Designing a nanobody against a Helicobacter DUF2190 protein

How does a binder fit a surface where strands bearing small and nonpolar side chains lie beside loops carrying both positive and negative charges? That is the problem posed by this site on our target, a DUF2190 family protein from Helicobacter. The binder is a nanobody of 122 residues, with three variable loops (CDR1, CDR2 and CDR3) on a supporting framework. All structures and binding effects here are computed predictions, and none was measured.

Target sequence: MFQDEVRATQALGVAGEPSKAIHSYYNTFAGLASDDNVKFGGFVFSSTDANAKEFEAVGANGGNILGICIKDRAFYGNGVSAAVPKGMPITICNAGNVYIETEKVAKRGQSVEVDTTTGEVTFADAAGANASGWYVVVGNATAAKGVIEISTAKL

Starting binder sequence: QVQLQESGGGLVQAGGSLRLSCAASGNISGILVTGWYRQAPGKEREFVAGITREGRIYYADSVKGRFTISRDNAKNTVYLQMNSLKPEDTAVYYCAVLLRLSSGGREAEVYWGQGTQVTVSS

Computed backbone of the complex, before any changes:
């Protein structure tokens, strides 16, 4: 019986944290939370406001997918509120492995699909029109709220 | 590269005032946003106030009406005037900037100051 292994799998990490997998290559850049919909572990999008600057990122009603808003040491907290206030500088990961939270069943190898209007994340066996360029590395067993690991490296 | 130096922290009685300063040096022409953040012991770091290069200002709800952010472009310094201070305002206050890394580029990074302690006694 692999109780320690099961517990380690169930306690993957905190949503919005980079995975500690040594084989992952991370690429991150900074942005500014420019609406009230940005959250750690959530996807962020370019702003569609005609006057928006390229560093502005939104969590809904967005244009292009920029990546995932991640925590760094500067925002560290054990019981972190997911909400990122408008005006806060953020770190956006567009390559690597990240933990995210979901209420949906996600299986290893599925494409992570994201609706840029709502920020809703879904999972599909093949990349569709809403493909984010991220894939499930470690999924979940049931549609219970939990943490999964996703990556820009397809398995 | 940009260097940030916070100053103006200290011990003050409840109801009192302090003015924090964040002086920027180095590659300051790329600064897009300057903000103030605070962290109390055992708490998460939280947003306090921010000002964009174009002069747009944001405040956390908890400080609206009491705190004022401003900027002196000649001194490359952003200020946080803190009035009507309460014991719950006790924290280390950090200045941070969102910095564009190159002219014409889209990449930016966040740079943090070292922080300055504000202690409000009852």
């Amino acid at each position: 019986m692999f109780q320690d292994e099961v517990r380690a799998t169930q306690a993957l990490g905190v949503a919005g944290e980079p995975s500690k997998a040594i084989h992952s290559y991370y690429n991150t850049f900074a942005g500014l939370a420019s609406d009230d919909n940005v959250k750690f572990g959530g996807f962020v999008f370019s702003s569609t406001d005609a006057n928006a600057k390229e560093f502005e990122a939104v969590g809904a009603n967005g244009g292009n997918i920029l990546g995932i808003c991640i925590k760094d040491r500067a925002f560290y907290g054990n019981g972190v509120s997911a909400a990122v206030p408008k005006g806060m500088p953020i770190t956006i990961c567009n390559a690597g492995n990240v933990y995210i939270e979901t209420e949906k069943v996600a299986k290893r190898g599925q494409s992570v699909e994201v609706d840029t209007t709502t920020g809703e994340v879904t999972f599909a066996d093949a990349a569709g029109a809403n493909a984010s360029g991220w894939y499930v590395v470690v999924g979940n067993a049931t549609a219970a709220k939990g943490v999964i690991e996703i990556s820009t490296a397809k398995l | 590269q940009v260097q940030l130096q916070e100053s103006g922290g200290g011990l003050v009685q409840a109801g009192g005032s302090l003015r924090l300063s964040c002086a920027a040096s180095g590659n300051i022409s790329g600064i897009l946003v300057t903000g103030w953040y605070r962290q109390a012991p055992g708490k998460e770091r939280e947003f306090v106030a921010g000002i964009t290069r174009e002069g747009r200002i944001y405040y956390a709800d908890s400080v609206k009406g009491r705190f004022t952010i401003s900027r002196d472009n000649a001194k490359n310094t952003v200020y946080l005037q803190m009035n009507s201070l309460k014991p719950e305002d006790t924290a280390v206050y950090y200045c941070a900037v969102l910095l564009r890394l190159s002219s014409g580029g889209r990449e930016a990074e966040v740079y943090w100051g070292q922080g300055t302690q504000v202690t409000v006694s009852s």

Residues are numbered sequentially along each chain, without an antibody numbering scheme. Mutations are always in the binder. Each trial modifies the template, meaning the best design so far, and is compared with it.

Trial 1. Do Y58W in CDR2 and L98S and A108W in CDR3 cost us anything in binding?

Result: Yes, predicted binding falls, and the template stays. In the template, binder Y58 rests against target K86, binder L98 covers target A30, G31 and L32, and binder A108 touches target A30 and shares a backbone hydrogen bond with it. The variant cannot be placed reliably on the target. Losing leucine's nonpolar surface or adding tryptophan's bulk could be responsible, but the effects cannot be separated.

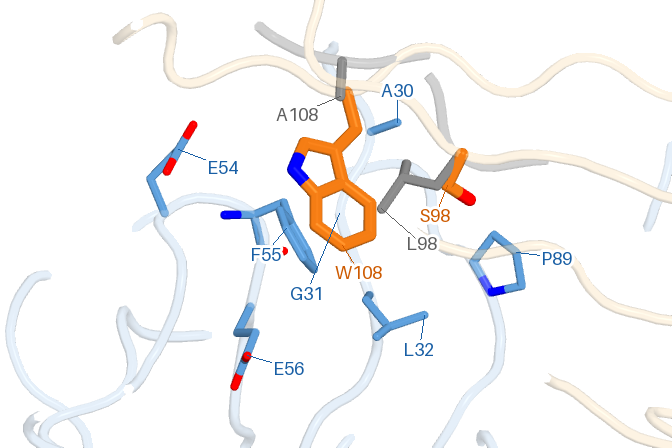
A108W and L98S laid onto the template's pose near target A30, G31 and L32, with old side chains gray, new ones orange and target residues blue. Here and below, any dashes link polar atoms that lie close in one sampled model; the discussion ignores those that don't recur across predictions.

Trial 2. How do L32R in CDR1 and L98G and V110A in CDR3 affect recognition of the target?

Result: Predicted recognition suffers, so the mutations are dropped. Binder L32 normally lies against target F55, and binder V110 against target P89. The variant has no dependable pose. Shortening binder residues 98 and 110 removes nonpolar surface facing the target's strands, a plausible but unproven cause.

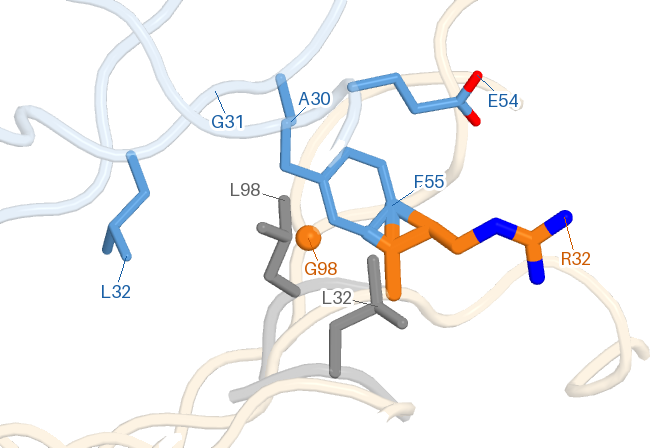
L98G and L32R, with target A30, G31, L32, E54 and F55.

Trial 3. Is the version with L32F and V33I in CDR1, plus Y58N, a better binder than the template?

Result: No, they are predicted to be on par, and the template stays. Binder F32 keeps the contact with target F55. Binder I33 touches target L32, as valine does, and also reaches target F55. Binder N58 gives up the contact with target K86, while binder framework residue E44 gains a hydrogen bond to the backbone of target S81. Gains and losses may cancel.

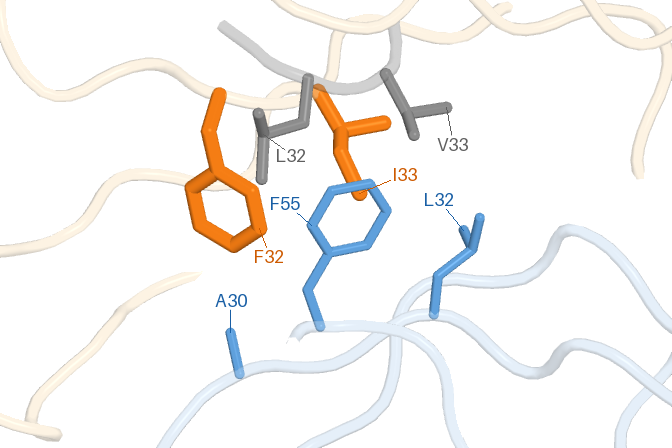
V33I and L32F, with target A30, L32 and F55.

Trial 4. What does L32P do to the binder's affinity?

Result: It lowers predicted affinity and is discarded. The leucine that meets target F55 is gone, and no trustworthy pose emerges. Proline restricts the backbone and lacks an amide hydrogen, so it may distort CDR1.

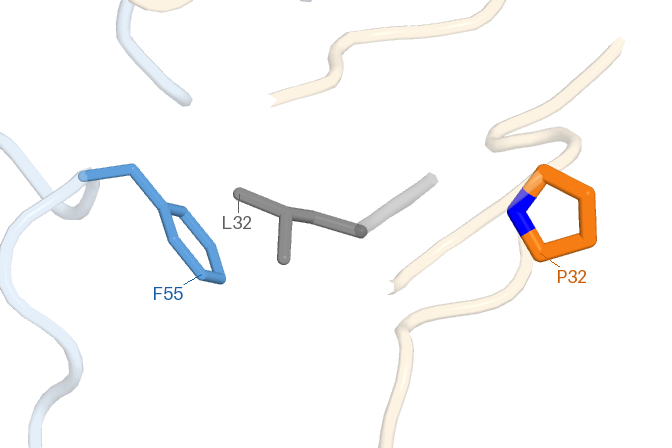
L32P laid onto the template's pose beside target F55.

Trial 5. Is there a binding cost to L98F, R100A and V110A, all in CDR3?

Result: No, predicted binding holds, but without a gain the template stays. The binder settles differently: its F98 meets target A30, F75 and P89, and its residue 110 exchanges target P89 for F75. Binder R100's salt bridge to target E54 disappears. That bridge seems dispensable in this arrangement, perhaps because the new nonpolar contacts compensate.

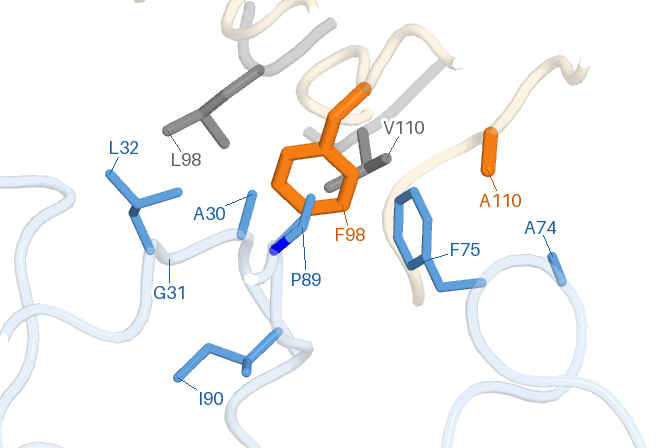
L98F and V110A, with target residues including A30, F75 and P89.

Trial 6. What happens to recognition with L32R, Y58W and A108M?

Result: Predicted recognition improves, and this becomes the template. The binder changes position. Its R32 still lies against target F55 and adds a salt bridge to target E54, while its residue 58 moves from target K86 to target L32. Binder M108 spans target A30 and F55, where alanine reaches only A30, and binder framework residue W112 gains contact with target P89. Any of the three mutations could contribute. L32R and Y58W each appear in an earlier losing combination, so a group's outcome is a poor verdict on its members.

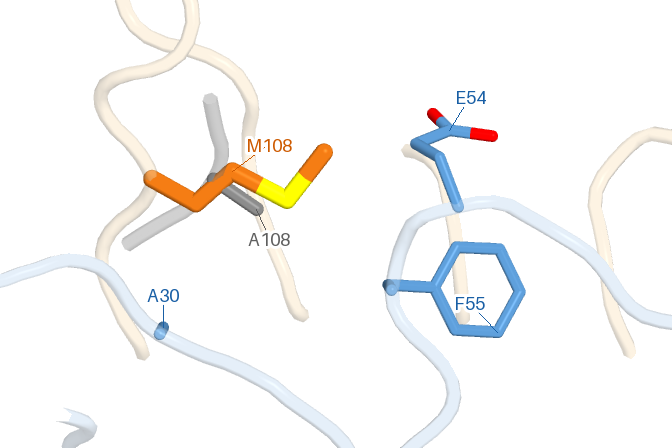
A108M, with target A30, E54 and F55.

Trial 7. Does reverting one residue, M108A, make a better binder than the new template?

Result: No, it is predicted to be far poorer, so methionine stays. Without the side chain that spans target A30 and F55, the binder has no reliable placement. This isolates the importance of binder M108 in the present template. Alanine supports a pose in the starting design, so its effect appears to depend on the other residues.

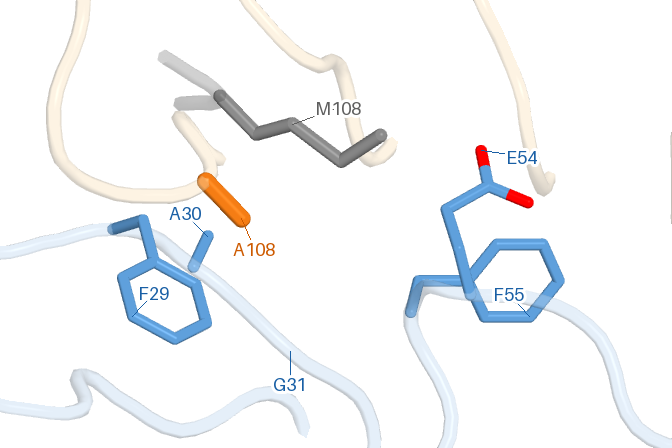
M108A laid onto the template's pose near target A30, E54 and F55.

Trial 8. What does L98F alone do to affinity?

Result: Predicted affinity drops, and leucine is kept. In this template, binder L98 touches target A30 and F55. Phenylalanine instead meets target G31, L32 and P89, and binder V110 loses its own contact with that proline. The ring may crowd the valine, which would fit its being tolerated beside the smaller alanine in trial 5.

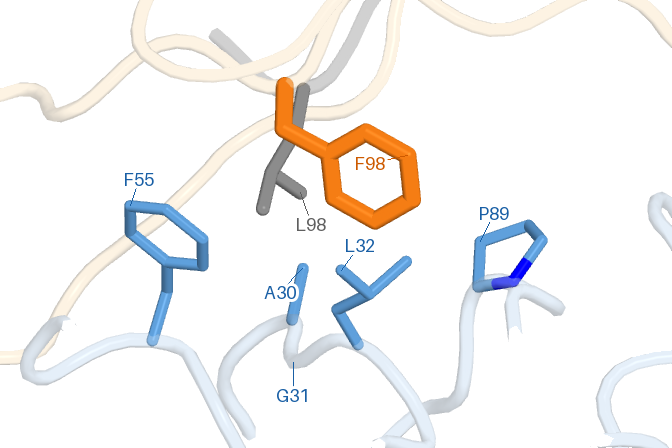
L98F, with target A30, G31, L32, F55 and P89.

Trial 9. Does E54D, in the binder's CDR2, cost us any binding?

Result: No, it gains predicted binding and joins the template. Binder E54 merely rests against target K53, whereas D54 forms a salt bridge with it. Both acids carry the same charge, so aspartate's shorter chain probably positions that charge better. The gain comes despite a lost contact between binder E44 and target V80.

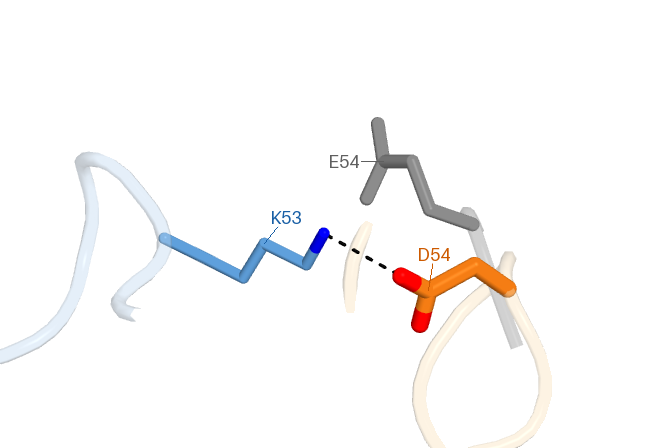
Binder mutation E54D, with target K53.

Trial 10. How well does the binder recognise the target with M108V?

Result: Modelled recognition suffers, and the template stays. Binder M108 now shares a backbone hydrogen bond with target A30 as well as touching target A30 and F55. Valine retains only the packing against A30, probably because it is too short to span both residues. A new salt bridge from binder R56 to target D49 does not make up the difference.

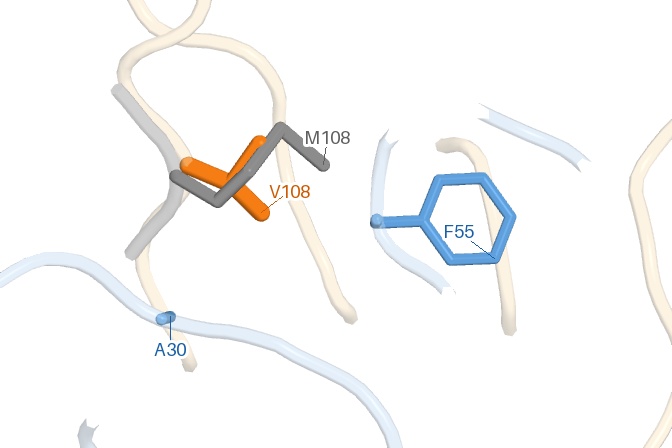
M108V, with target A30 and F55.

Trial 11. Is the M108W version a better binder than the template?

Result: No, it is computed to be much poorer and is set aside. The binder moves, with its W108 touching target A30, P89 and I90 and hydrogen bonding to the I90 backbone. Binder L98 loses target A30 and F55. Binder framework residue Y37 gains contact with target F75 but loses its hydrogen bond to the backbone of target G87. The bulky ring seems to win contacts at the expense of the surrounding interface.

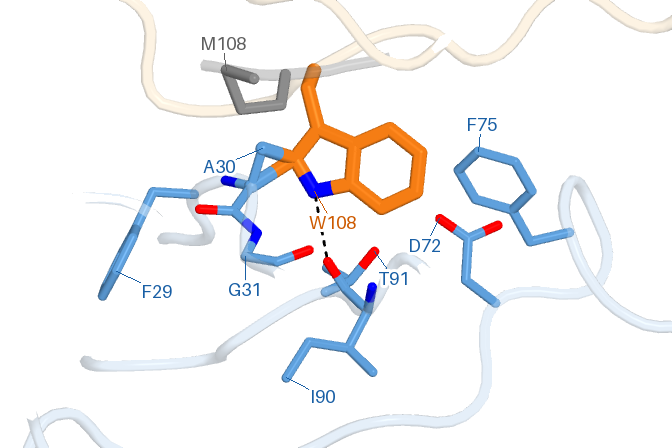
M108W, with the old binder laid onto the new pose near target A30, F75 and I90.

Trial 12. What do D54E and R56K in CDR2, together with M108P, do to affinity?

Result: They lower expected affinity, and none is kept. Binder residue 54 gives up its salt bridge and only grazes target K53. Binder K56 preserves arginine's salt bridge to target E56 but not its hydrogen bond to the backbone of target N51. Binder P108 makes no lasting contact. In the altered pose, binder T52 meets target F55 as binder R32 leaves it, and binder L98 gains target L32 and P89. With so many changes, no single cause stands out.

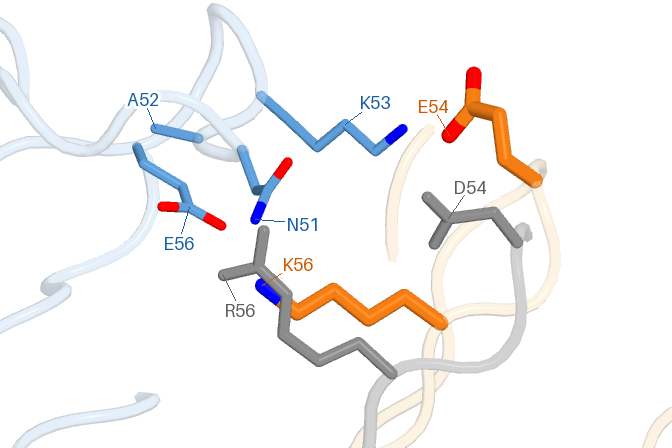
R56K and D54E, with target N51, A52, K53 and E56.

Trial 13. Do we give up any binding with D54E plus the CDR3 mutations R106P and M108A?

Result: Yes, the predicted loss is large, and the template stays. Binder E54 touches target K53 without the salt bridge. Binder R106's hydrogen bond to the backbone of target E54 gives way to glancing proline contacts, and binder A108 has no stable partner. The repositioned binder brings its T52 against target F55 and pairs its R56 with target D49. The two reversions are each unfavorable in earlier comparisons, so the proline's share is unknown.

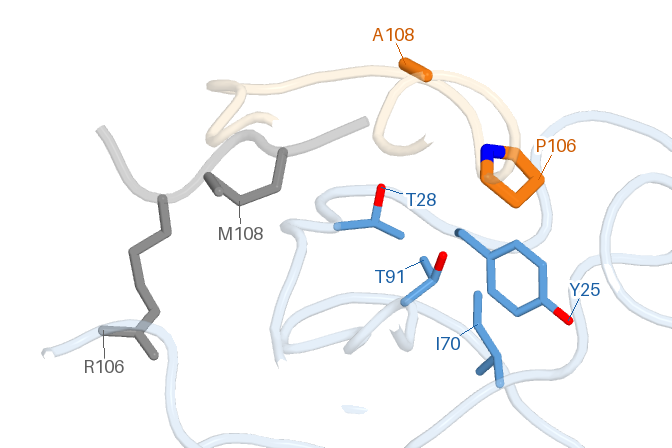
R106P and M108A, with the old binder laid onto the new pose near target Y25, T28, I70 and T91.

Trial 14. What is the effect of M108E on recognition?

Result: Predicted recognition suffers badly, so methionine remains. No convincing pose is found. Glutamate is close to methionine in length, but placing its charge against nonpolar target A30 and F55, near the acidic target E54, is probably costly.

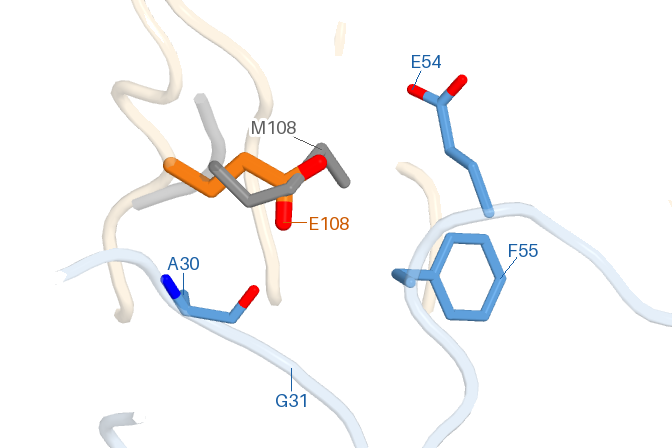
M108E, with target A30, G31, E54 and F55.

Trial 15. Do L98I, M108P and V110S give a better binder than the template?

Result: No, the prediction is far poorer, and all three are dropped. The original side chains together cover target A30, G31, F55 and P89, while the variant cannot be positioned with confidence. Isoleucine changes the branching, proline removes a backbone hydrogen bond donor and serine adds polarity. Any of these might spoil the fit.

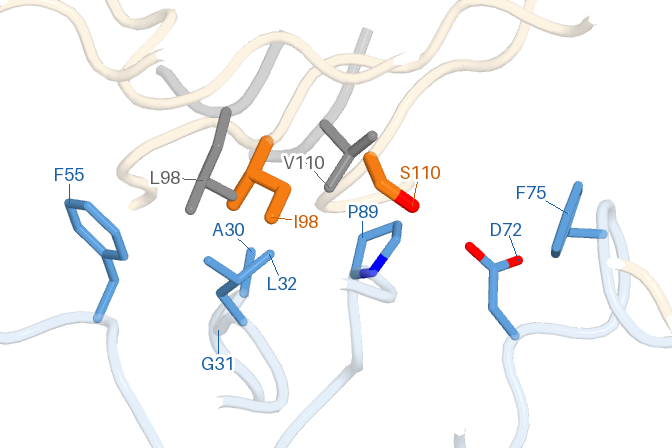
L98I and V110S, with target residues including A30, G31, F55 and P89.

Trial 16. What do V33W in CDR1 and R100Y and E109D in CDR3 do to affinity?

Result: They raise predicted affinity greatly, and this becomes the template. Binder V33 touches only target F55, while W33 covers both target L32 and F55. Binder Y100 replaces a salt bridge to target E54 with a hydrogen bond, and binder R32 also loses its bridge to that residue. Binder residue 109 only brushes target A30 before and after. Binder W58 gains contacts with target S34, E56 and K86. Broader packing by the two tryptophans is a reasonable explanation, although none of the three mutations is tested alone.

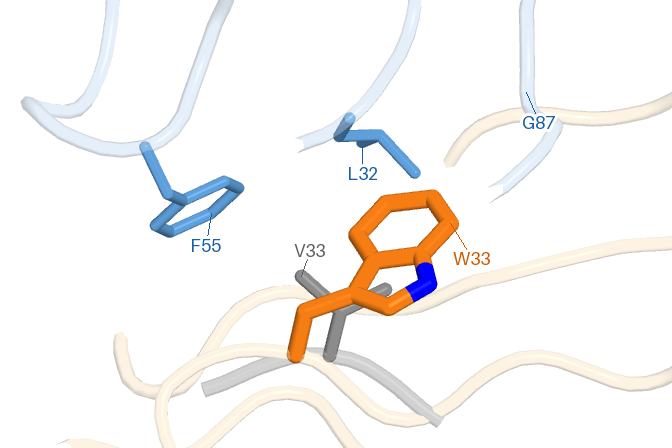
V33W, with target L32, F55 and G87.

Trial 17. Does L98R cost us anything in binding?

Result: Yes, predicted binding falls sharply, and leucine stays. Binder L98 lies over target A30, G31 and L32, and with arginine there is no credible pose. That stretch of strand offers no acidic partner, so burying a long, charged side chain there is likely unfavorable.

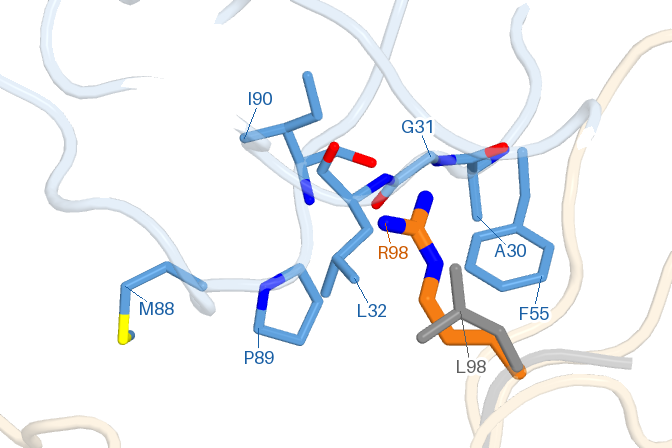
L98R laid onto the template's pose near target A30, G31 and L32.

The best design overall is the one from trial 16, predicted to bind far better than the start and with a confidently modelled interface. It carries L32R, V33W, E54D, Y58W, R100Y, A108M and E109D.

Final binder sequence: QVQLQESGGGLVQAGGSLRLSCAASGNISGIRWTGWYRQAPGKEREFVAGITRDGRIWYADSVKGRFTISRDNAKNTVYLQMNSLKPEDTAVYYCAVLLYLSSGGREMDVYWGQGTQVTVSS

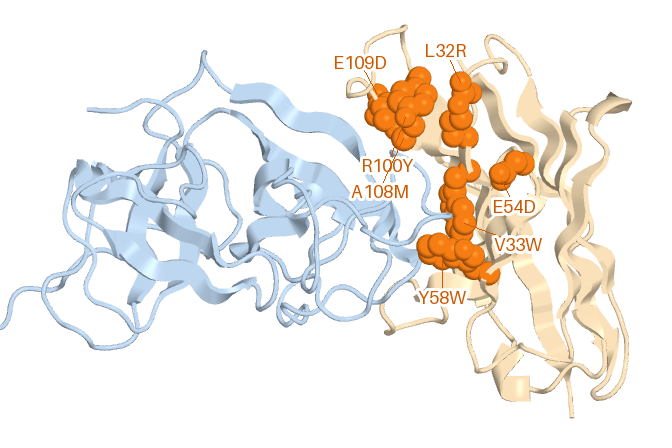
The final complex, with the target pale blue, the binder pale orange and side chains that differ from the start as orange spheres.

The predictions favor a binder that covers target A30, G31, L32, F55 and P89 with well-fitted nonpolar side chains. The clearest preferences are flexible methionine at binder position 108 and leucine at 98. Tryptophans at binder positions 33 and 58 extend the coverage, though their support comes from combined mutations. Binder Y37, V110 and W112 gather around target P89, with Y37 also hydrogen bonding to the backbone of target G87.

At the charged loops, the predictions favor aspartate over glutamate at binder position 54, opposite target K53. The best design also pairs binder R56 with target E56 and binder Y100 with target E54, where a salt bridge appears unnecessary. The changes to avoid, on these predictions, are proline at binder position 32, charge at 98 or 108, and a shorter or much bulkier replacement for the methionine at 108.